# Designing a minibinder against Cas2

The target is a bacterial CRISPR-associated endoribonuclease, Cas2, or possibly one domain of it: MRLIVFFDLPVVKKRDRQEYQKFRRFLINDGYNMIQFSVYSRICNGIDGVNKHIARLNNNLPPRGSVRFLQVTEKQYSEMKFLVGSQKPQEKIIKATQLSIF

The starting binder is a helical protein of 83 residues: SEEEALEGALRVMQAAMPLLDHAVRGYKRTDDPGERRLYLQNAEAVISFLEAKMRRPRLRERFPEFGEVAERAKRVLEEKAAQ

Computed backbone of the complex, before any changes:
């Protein structure tokens, strides 16, 4: 199982930038890796691992902004287009107009 | 600046598009109830994120396509659930 966390946080004010860096440090220290701009993932060991890291995420949310997460199996993760053959997330960004087929 | 904040929001919404695409396509394709629940939860998480962004008038005016994608994704999920 993997957790994928994605977020949009304010960065205009100094306090906002401090909270942004604090949240990023939390994710890195909790075992997440950046896969795209503001998109992070980590491997979790079973459902207990997933629940543990969700609880830690909820206890470390920044005061402002949007934070969301996804739960995926390793098979589902391997099928995601943005991860194939690259560590640079911007190479896999898909525009909204390109998703009209679903 | 305000323009930089709009660009940052755009980058995150664009980064969320592969996540939405994967979840919606997976929801339509899978026969496994457990996988279907995860695909649905994941699609709903991205849709909720996009809807929250579209409540900001400047984002809605500047980048309305993300609201349109969220609405289309909701219709696709509802149509599949009715089958």
């Amino acid at each position: 199982m993997r957790l994928i966390v994605f977020f949009d946080l304010p960065v205009v004010k100094k306090r906002d930038r401090q909270e942004y860096q604090k949240f990023r440090r939390f994710l890195i220290n909790d075992g997440y890796n950046m896969i795209q701009f503001s998109v992070y993932s980590r491997i979790c060991n079973g459902i207990d691992g997933v629940n543990k890291h969700i609880a830690r995420l909820n206890n470390n949310l920044p005061p402002r902004g949007s934070v969301r997460f996804l739960q995926v199996t390793e098979k589902q993760y391997s099928e995601m287009k943005f991860l194939v053959g690259s560590q640079k997330p911007q190479e896999k960004i898909i525009k909204a107009t390109q998703l009209s087929i679903f | 600046s305000e323009e930089e904040a709009l660009e940052g929001a755009l980058r995150v919404m664009q980064a969320a598009m592969p996540l939405l695409d994967h979840a919606v396509r997976g929801y339509k394709r899978t026969d496994d109830p457990g996988e279907r629940r995860l695909y649905l939860q994941n699609a709903e998480a991205v849709i909720s994120f996009l809807e929250a962004k579209m409540r900001r008038p400047r984002l809605r005016e500047r980048f309305p396509e993300f609201g349109e994608v969220a609405e289309r994704a909701k219709r696709v999920l509802e149509e599949k659930a009715a089958q």

The site combines a face formed by Cas2's strands with nearby helices and loops. On the binder's first helix, Val12 meets target Phe7, Asp8 and Phe37, while Leu19 rests against target Ile4, Phe6, Leu70 and Met80. Binder His22 and Arg29 address the target helix carrying Gln76 and Glu79.

From the binder's second helix, Phe49 covers target Phe6, Asp8, Ser66 and Arg68, and Lys53 forms a salt bridge with that same aspartate. The binder's first and fourth helices together hold Phe102, the target's last residue.

All structures and outcomes here are computed by comparing modelled interfaces, and none is measured. Each candidate carries one or more binder substitutions and is judged against the template, meaning the best design so far.

## Candidate 1: Gln14Glu

If Gln14Glu is made, binding to the target is predicted to be better. Binder Gln14 lies against target Ile93, whereas the glutamate only grazes Ile94 and Lys95. Further along the helix, binder Met17 gains contact with target Lys95, and binder Asp21 with target Ile94.

A negative charge may suit the neighborhood of a lysine, but no salt bridge appears, so the benefit could instead come from the adjusted packing. Glu14 is carried forward.

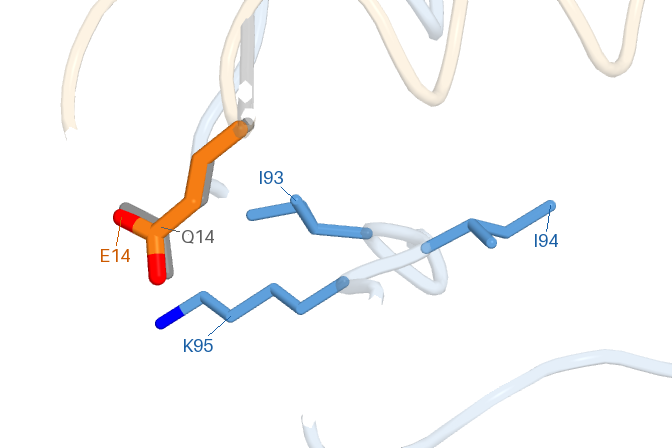
Gln14Glu beside target Ile93, Ile94 and Lys95, with the old side chain gray, the new one orange and target residues blue. Here and below, any dashes link polar atoms that lie close in one sampled model; the text counts only contacts that most of the models share.

## Candidate 2: Gly8Phe, Arg11Pro and Ala45Asn

Benchmarked against the template, the variant with Gly8Phe, Arg11Pro and Ala45Asn ranks lower for predicted binding. Binder Gly8 hardly reaches the target, but Phe8 meets target Val11, Tyr20 and Phe37. Pro11 keeps the arginine's contact with target Phe37. On the second helix, Asn45 replaces the alanine's faint contacts with a hydrogen bond to the backbone of target Phe69.

Added contacts therefore need not mean a better design. Proline may disturb the first helix, but the three effects cannot be separated, and none of the substitutions is kept.

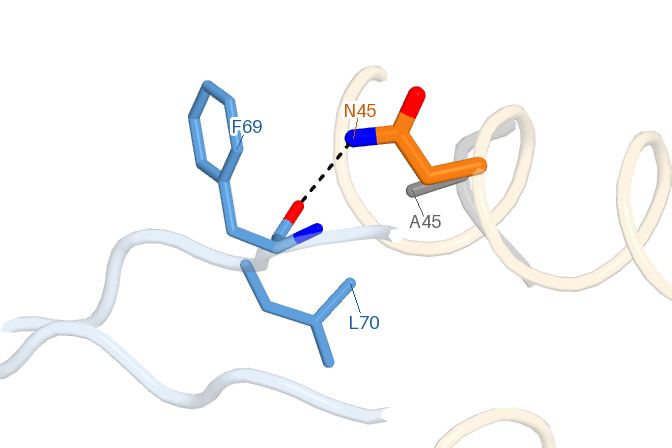
Ala45Asn with target Phe69 and Leu70.

## Candidate 3: Leu19Trp

Against the template, the Leu19Trp variant loses heavily on predicted affinity. Binder Leu19 sits in a nonpolar patch formed by target Phe6, Leu70 and Met80. With tryptophan there, the binder has no reliable modelled position, so there are no new contacts to read. The larger ring may be hard to accommodate in this particular template, which stays as it is.

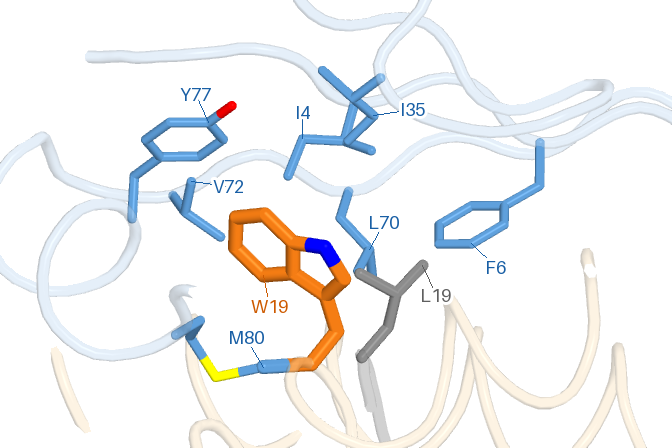
Leu19Trp among target Ile4, Phe6, Ile35, Leu70, Val72, Tyr77 and Met80.

## Candidate 4: Ala5Glu

In the Ala5Glu variant, predicted recognition of the target is far poorer than in the template. Neither side chain, near the start of the binder's first helix, makes lasting contact with Cas2. Even so, the binder shifts position and its Met17 loses target Lys95. The local contacts do not explain so large an effect, and Ala5 stays.

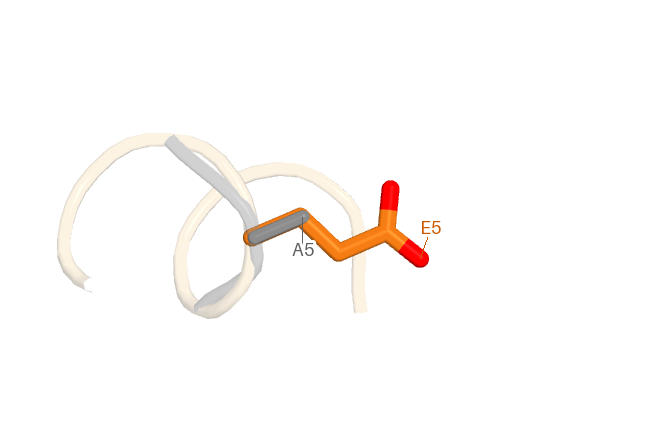
Ala5Glu with the old binder overlaid on the new pose and no target residue near enough to draw.

## Candidate 5: His22Tyr

With His22Tyr, the binder is expected to bind less tightly. Binder His22 hydrogen-bonds to the backbone of target Gln76 and lies against Gln76, Glu79 and Met80. Tyrosine keeps the packing with Gln76 and Met80 and reaches Leu70 and Val72, but loses both the hydrogen bond and Glu79. Binder Pro18 also gains target Ile94.

The extra nonpolar contact apparently fails to make up for a well-placed hydrogen bond. The template keeps His22.

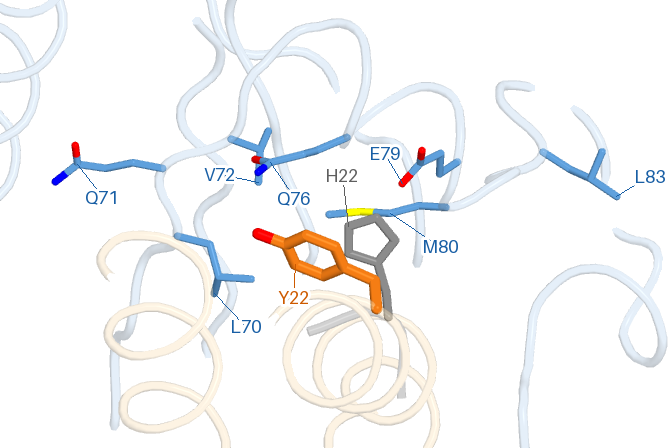
His22Tyr with nearby target residues, including Leu70, Val72, Gln76, Glu79 and Met80.

## Candidate 6: Leu20Ile, Arg25Tyr and Val69Trp

Given Leu20Ile, Arg25Tyr and Val69Trp, the binder is predicted to engage the target much less readily. All three positions face the target's tail: binder Leu20 contacts Phe102, Arg25 brushes Ile101, and Val69, on the fourth helix, contacts Ala96.

The variant yields no dependable complex. Two new aromatic rings and a differently branched side chain might crowd the tail, though no single substitution can be blamed. The template is unchanged.

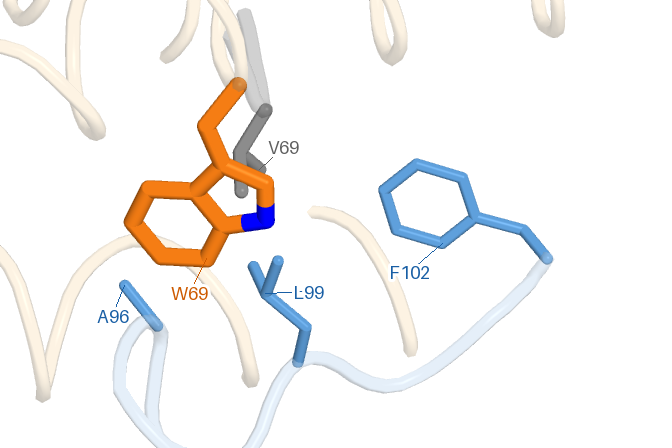
Val69Trp overlaid on the earlier pose, near target Ala96, Leu99 and Phe102.

## Candidate 7: Ala52Glu

If Ala52Glu is made, binding is likely to be better in the model. Binder Ala52, on the second helix, has no persistent partner. Glutamate reaches far enough to hydrogen-bond with target Ser66 and form a salt bridge with target Arg68, although binder Met17 loses a contact with target Ile94.

A carboxylate complements both a hydroxyl and a positively charged arginine, which plausibly accounts for the gain. Glu52 joins Glu14 in the template.

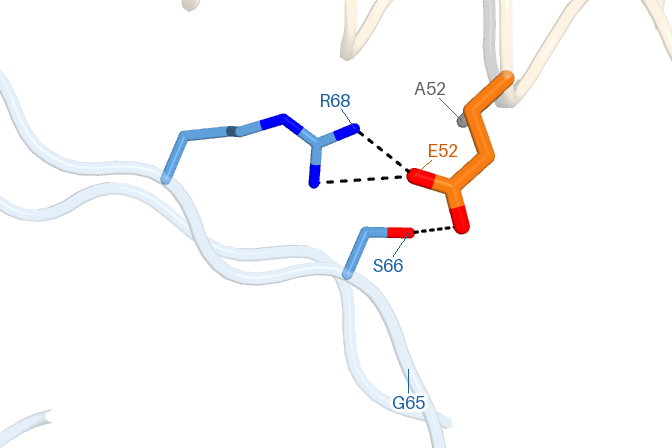
Ala52Glu beside target Gly65, Ser66 and Arg68.

## Candidate 8: Glu14Asp, Pro18Glu and Tyr39Phe

Benchmarked against the template, the variant with Glu14Asp, Pro18Glu and Tyr39Phe ranks far lower for predicted binding. In the current template, binder Glu14 skims target Leu83, Pro18 rests on target Phe82 and Leu83, and Tyr39 meets target Gln76.

The substitutions shorten an acid, put a charge beside nonpolar residues and remove a hydroxyl. Any of these could matter, and the variant's placement is too uncertain to say which. All three are dropped.

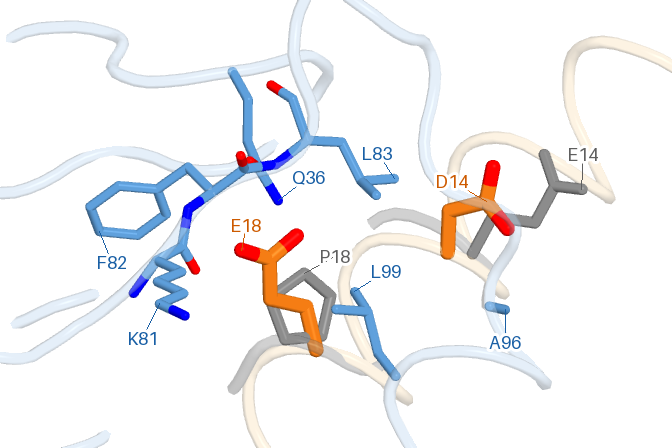
Pro18Glu and Glu14Asp overlaid on the earlier pose, with target residues including Lys81, Phe82 and Leu83.

## Candidate 9: Val12Met, Pro18Ala and Val24Arg

Against the template, the variant with Val12Met, Pro18Ala and Val24Arg loses badly on predicted affinity. Three packing positions on the binder's first helix change at once: Val12 against target Phe7, Asp8 and Phe37, Pro18 against target Phe82 and Leu83, and Val24 against target Phe102.

No trustworthy arrangement emerges. Compact nonpolar side chains may fit these aromatic partners better than long, flexible ones, but the substitutions are not isolated. The template stands.

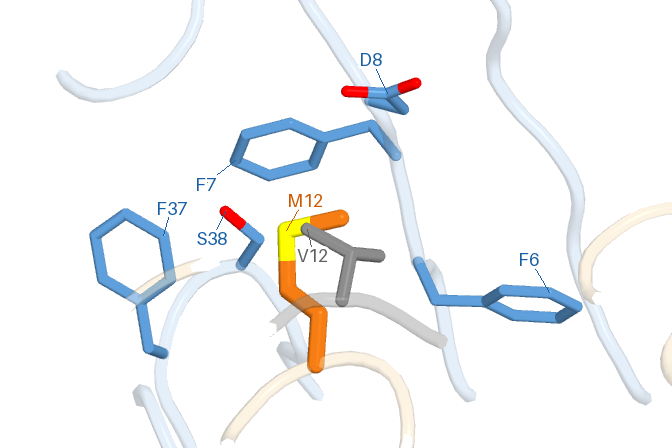
Val12Met among target Phe6, Phe7, Asp8, Phe37 and Ser38.

## Candidate 10: His22Gln

In the His22Gln variant, predicted recognition of the target is about equal to that of the template. Glutamine preserves the histidine's hydrogen bond to the backbone of target Gln76 and its contact with Met80, though it packs less against Gln76. Elsewhere, binder Leu19 gains target Ile4, and binder Arg72 loses its hydrogen bond to the backbone of target Phe102.

Taken with the tyrosine result, this suggests that a well-placed donor matters more at position 22 than a ring. With no clear gain, His22 stays.

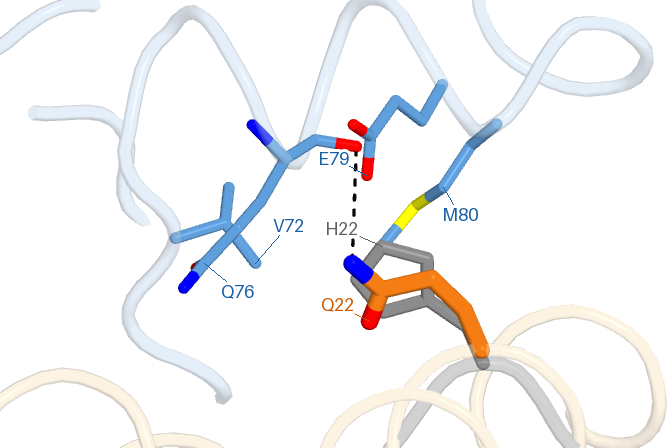
His22Gln with target Val72, Gln76, Glu79 and Met80.

## Candidate 11: Val12Asn, Leu38Asn and Phe49Ile

With Val12Asn, Leu38Asn and Phe49Ile, the binder is expected to bind far less tightly, and it has no convincing modelled position. Binder Val12 and Phe49 both pack around target Asp8 and its neighboring phenylalanines, while binder Leu38 only skirts target Met1, Gln71, Thr73 and Gln76.

Making two nonpolar residues polar and removing a broad aromatic ring probably weakens the packing, although each substitution's share is unknown. None is carried forward.

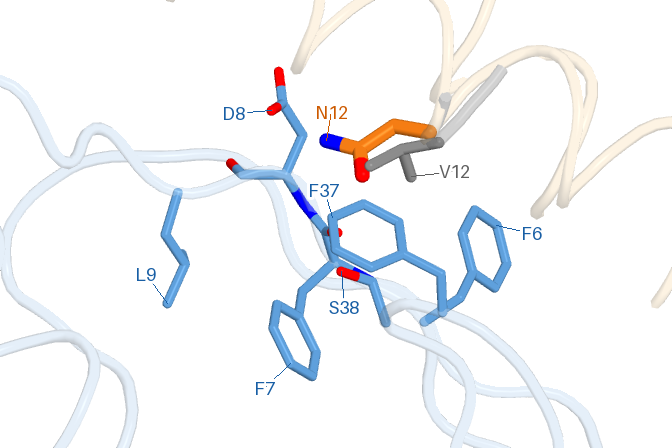
Val12Asn overlaid on the earlier pose, with target residues including Phe7, Asp8 and Phe37.

## Candidate 12: Leu19Phe, Ala45Leu and Lys53Gln

Carrying Leu19Phe, Ala45Leu and Lys53Gln, the binder is predicted to bind the target much less readily. In the template, binder Leu19 contacts target Phe6, Leu70, Met80 and Phe82, and binder Ala45 lies just off the target's strands. Binder Lys53 pairs with target Asp8 and hydrogen-bonds to target Ser66.

Neutral glutamine cannot form that salt bridge, and the other two substitutions add bulk. Without a credible complex these effects cannot be told apart, and the template is retained.

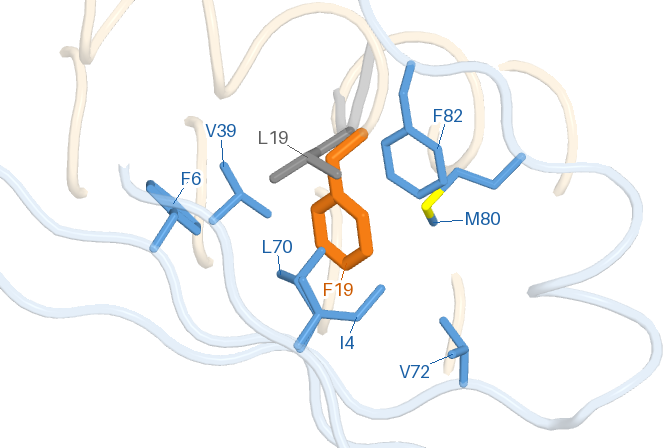
Leu19Phe overlaid on the earlier pose, with target residues including Phe6, Leu70, Met80 and Phe82.

## Candidate 13: Ala9Trp, Arg11Lys and Leu38Ile

If Ala9Trp, Arg11Lys and Leu38Ile are made, predicted binding is far poorer. Binder Ala9 lies just within reach of target Asp8, binder Arg11 rests on target Phe37, and binder Leu38 has only glancing contacts.

Tryptophan for alanine is the largest chemical change, so crowding is a reasonable guess. However, the modelled placement is unreliable and the two conservative substitutions may contribute. All three are set aside.

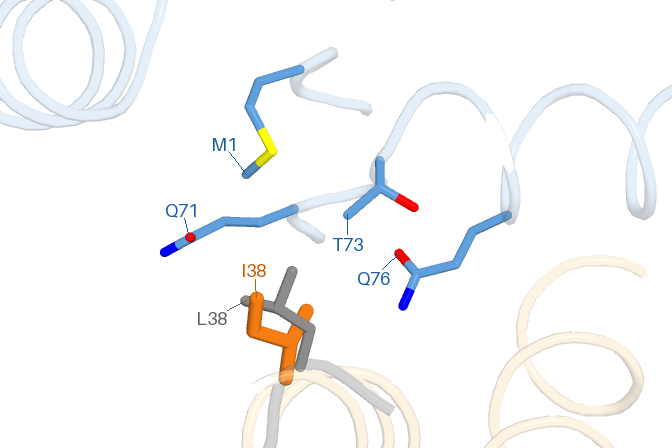
Leu38Ile near target Met1, Gln71, Thr73 and Gln76.

## Candidate 14: Leu19Trp

Benchmarked against the template, which now includes Glu52, the Leu19Trp variant ranks far lower for predicted binding. Binder Leu19 contacts target Phe6, Leu70, Met80 and Phe82, and tryptophan again leaves the complex poorly defined. Glu52 is evidently not enough to make this substitution work, so leucine stays.

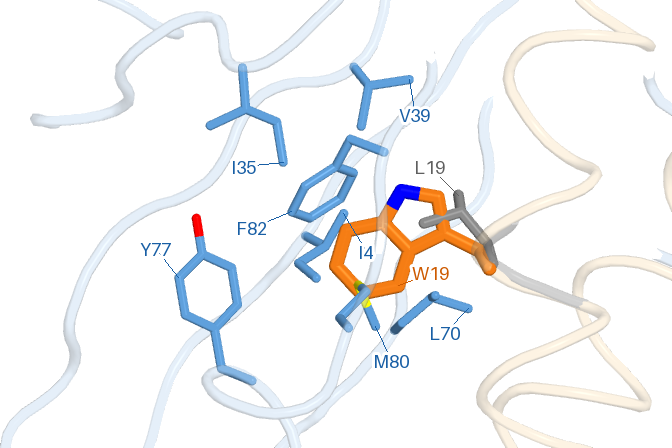
Leu19Trp overlaid on the earlier pose, with target residues including Ile4, Ile35, Leu70, Tyr77 and Met80.

## Candidate 15: Ala45Asn

Against the template, the Ala45Asn variant loses by a wide margin on predicted affinity. Binder Ala45 lightly touches target Phe6, Arg68, Phe69 and Leu70, and the asparagine variant finds no well-supported position.

Asparagine makes a backbone hydrogen bond in candidate 2, but that variant also falls behind, as does the one carrying leucine here. Light contact with several residues may indicate a narrow gap best suited to a small side chain. Ala45 is kept.

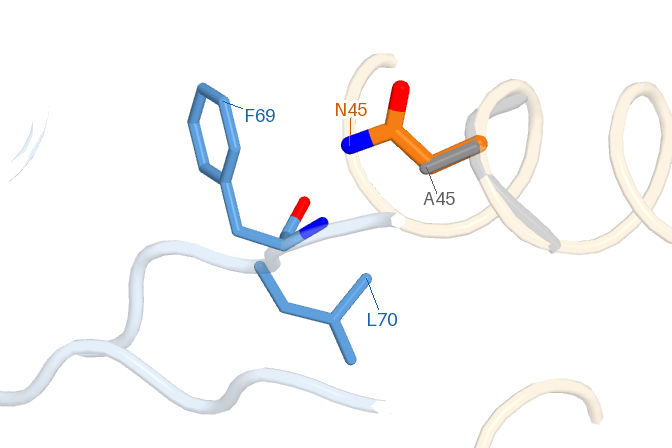
Ala45Asn overlaid on the earlier pose, beside target Phe69 and Leu70.

## Candidate 16: Asp21Asn

In the Asp21Asn variant, predicted recognition of the target roughly matches that of the template. Binder Asp21 touches target Leu99, whereas the similarly sized asparagine touches Phe102. The salt bridge between binder Arg29 and target Glu79 also disappears. Neither that bridge nor the charge at position 21 seems decisive here, and the template keeps Asp21.

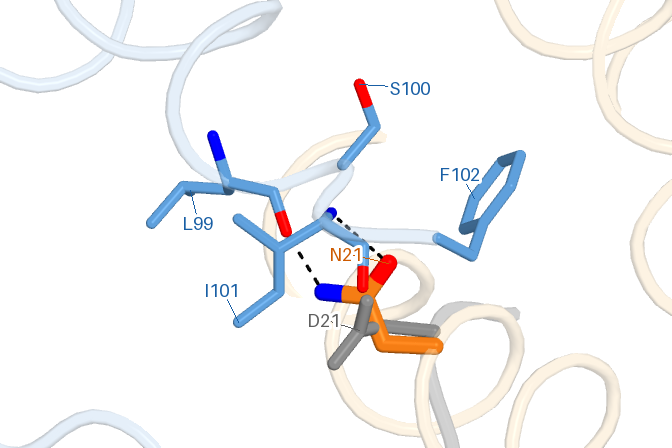
Asp21Asn with target Leu99, Ser100, Ile101 and Phe102.

## Candidate 17: Glu52Val

With Glu52Val, the binder is expected to bind much less tightly, and no reliable complex is obtained. Valine can reproduce neither the glutamate's hydrogen bond to target Ser66 nor its salt bridge to target Arg68.

Alanine also lacks those interactions yet supports a defined complex, so their loss is probably only part of the explanation. Valine's branched side chain may also suit the helix poorly. Glu52 remains.

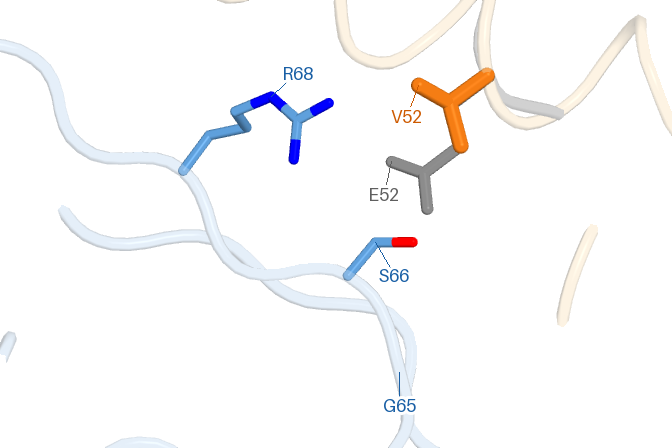
Glu52Val overlaid on the earlier pose, beside target Gly65, Ser66 and Arg68.

## Candidate 18: Ala5Glu, Leu19Trp and Arg25Ser

Given Ala5Glu, Leu19Trp and Arg25Ser, the binder is predicted to bind the target more readily. Where binder Ala5 has no regular partner, Glu5 packs against target Pro10 and Val12 and hydrogen-bonds to the backbone of target Val11 and Val12, despite the like charge of target Asp16 nearby.

Binder Trp19 keeps the leucine's contacts with target Leu70 and Met80 and exchanges Phe6 and Phe82 for Ile4, Ile35 and Tyr77. It also hydrogen-bonds to target Gln36, which leucine's side chain cannot do. Binder Ser25 gives up the arginine's contact with target Phe102, and binder His22 gains a hydrogen bond to target Glu79.

Ala5Glu and Leu19Trp each fare very badly alone, so their effects appear to depend on context. Removing the long arginine might let the helix settle differently, but Arg25Ser is never tested alone and credit belongs to the combination. All three are carried forward.

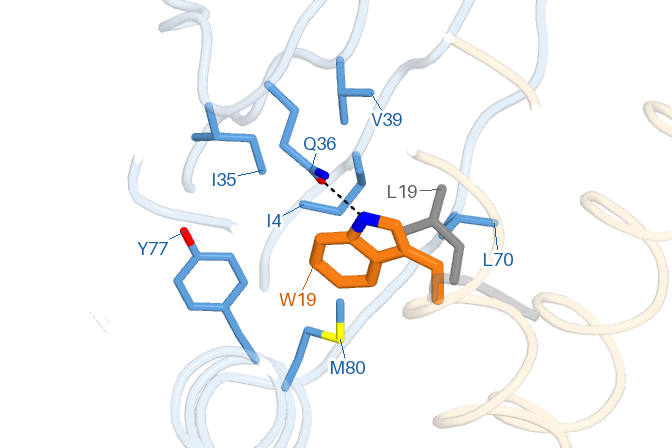
Leu19Trp among target Ile4, Ile35, Gln36, Val39, Leu70, Tyr77 and Met80.

## The resulting design

Candidate 18 is the best design overall, combining Ala5Glu, Gln14Glu, Leu19Trp, Arg25Ser and Ala52Glu. Its interface is modelled with confidence, and its predicted binding is far better than that of the starting binder.

Its sequence is: SEEEELEGALRVMEAAMPWLDHAVSGYKRTDDPGERRLYLQNAEAVISFLEEKMRRPRLRERFPEFGEVAERAKRVLEEKAAQ

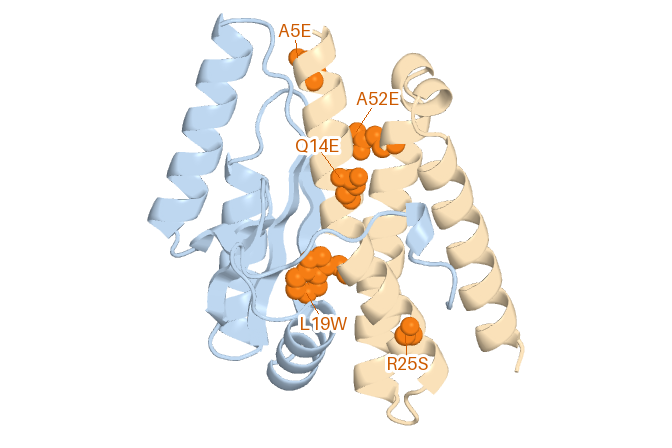
The whole final complex, with the target pale blue, the binder pale orange and side chains that differ from the start as orange spheres.

## What Cas2 wants from a binder

The predictions favor nonpolar packing bordered by well-placed polar groups. Binder Val12, Val46 and Phe49 cover the region around target Phe6, Phe7 and Phe37, while binder Leu20, Val24, Val69, Ala73 and Val76 surround target Phe102. These roles are read from the modelled structure, since none is isolated by a single substitution. Position 19 needs a hydrophobic side chain for the patch around target Leu70 and Met80, with tryptophan favored only in the company of Glu5 and Ser25.

Among polar positions, the predictions favor glutamate at binder position 52 for target Ser66 and Arg68, and glutamate over glutamine at 14. Position 22 suits a donor, histidine or glutamine, for the backbone of target Gln76. Binder Lys53 supplies a positive partner for target Asp8, while position 21 accepts aspartate or asparagine.

The predictions argue against tyrosine at binder position 22, asparagine at 45, valine at 52, and either Glu5 or Trp19 introduced alone. They also caution against judging a substitution by its added contacts, or apart from the changes that accompany it.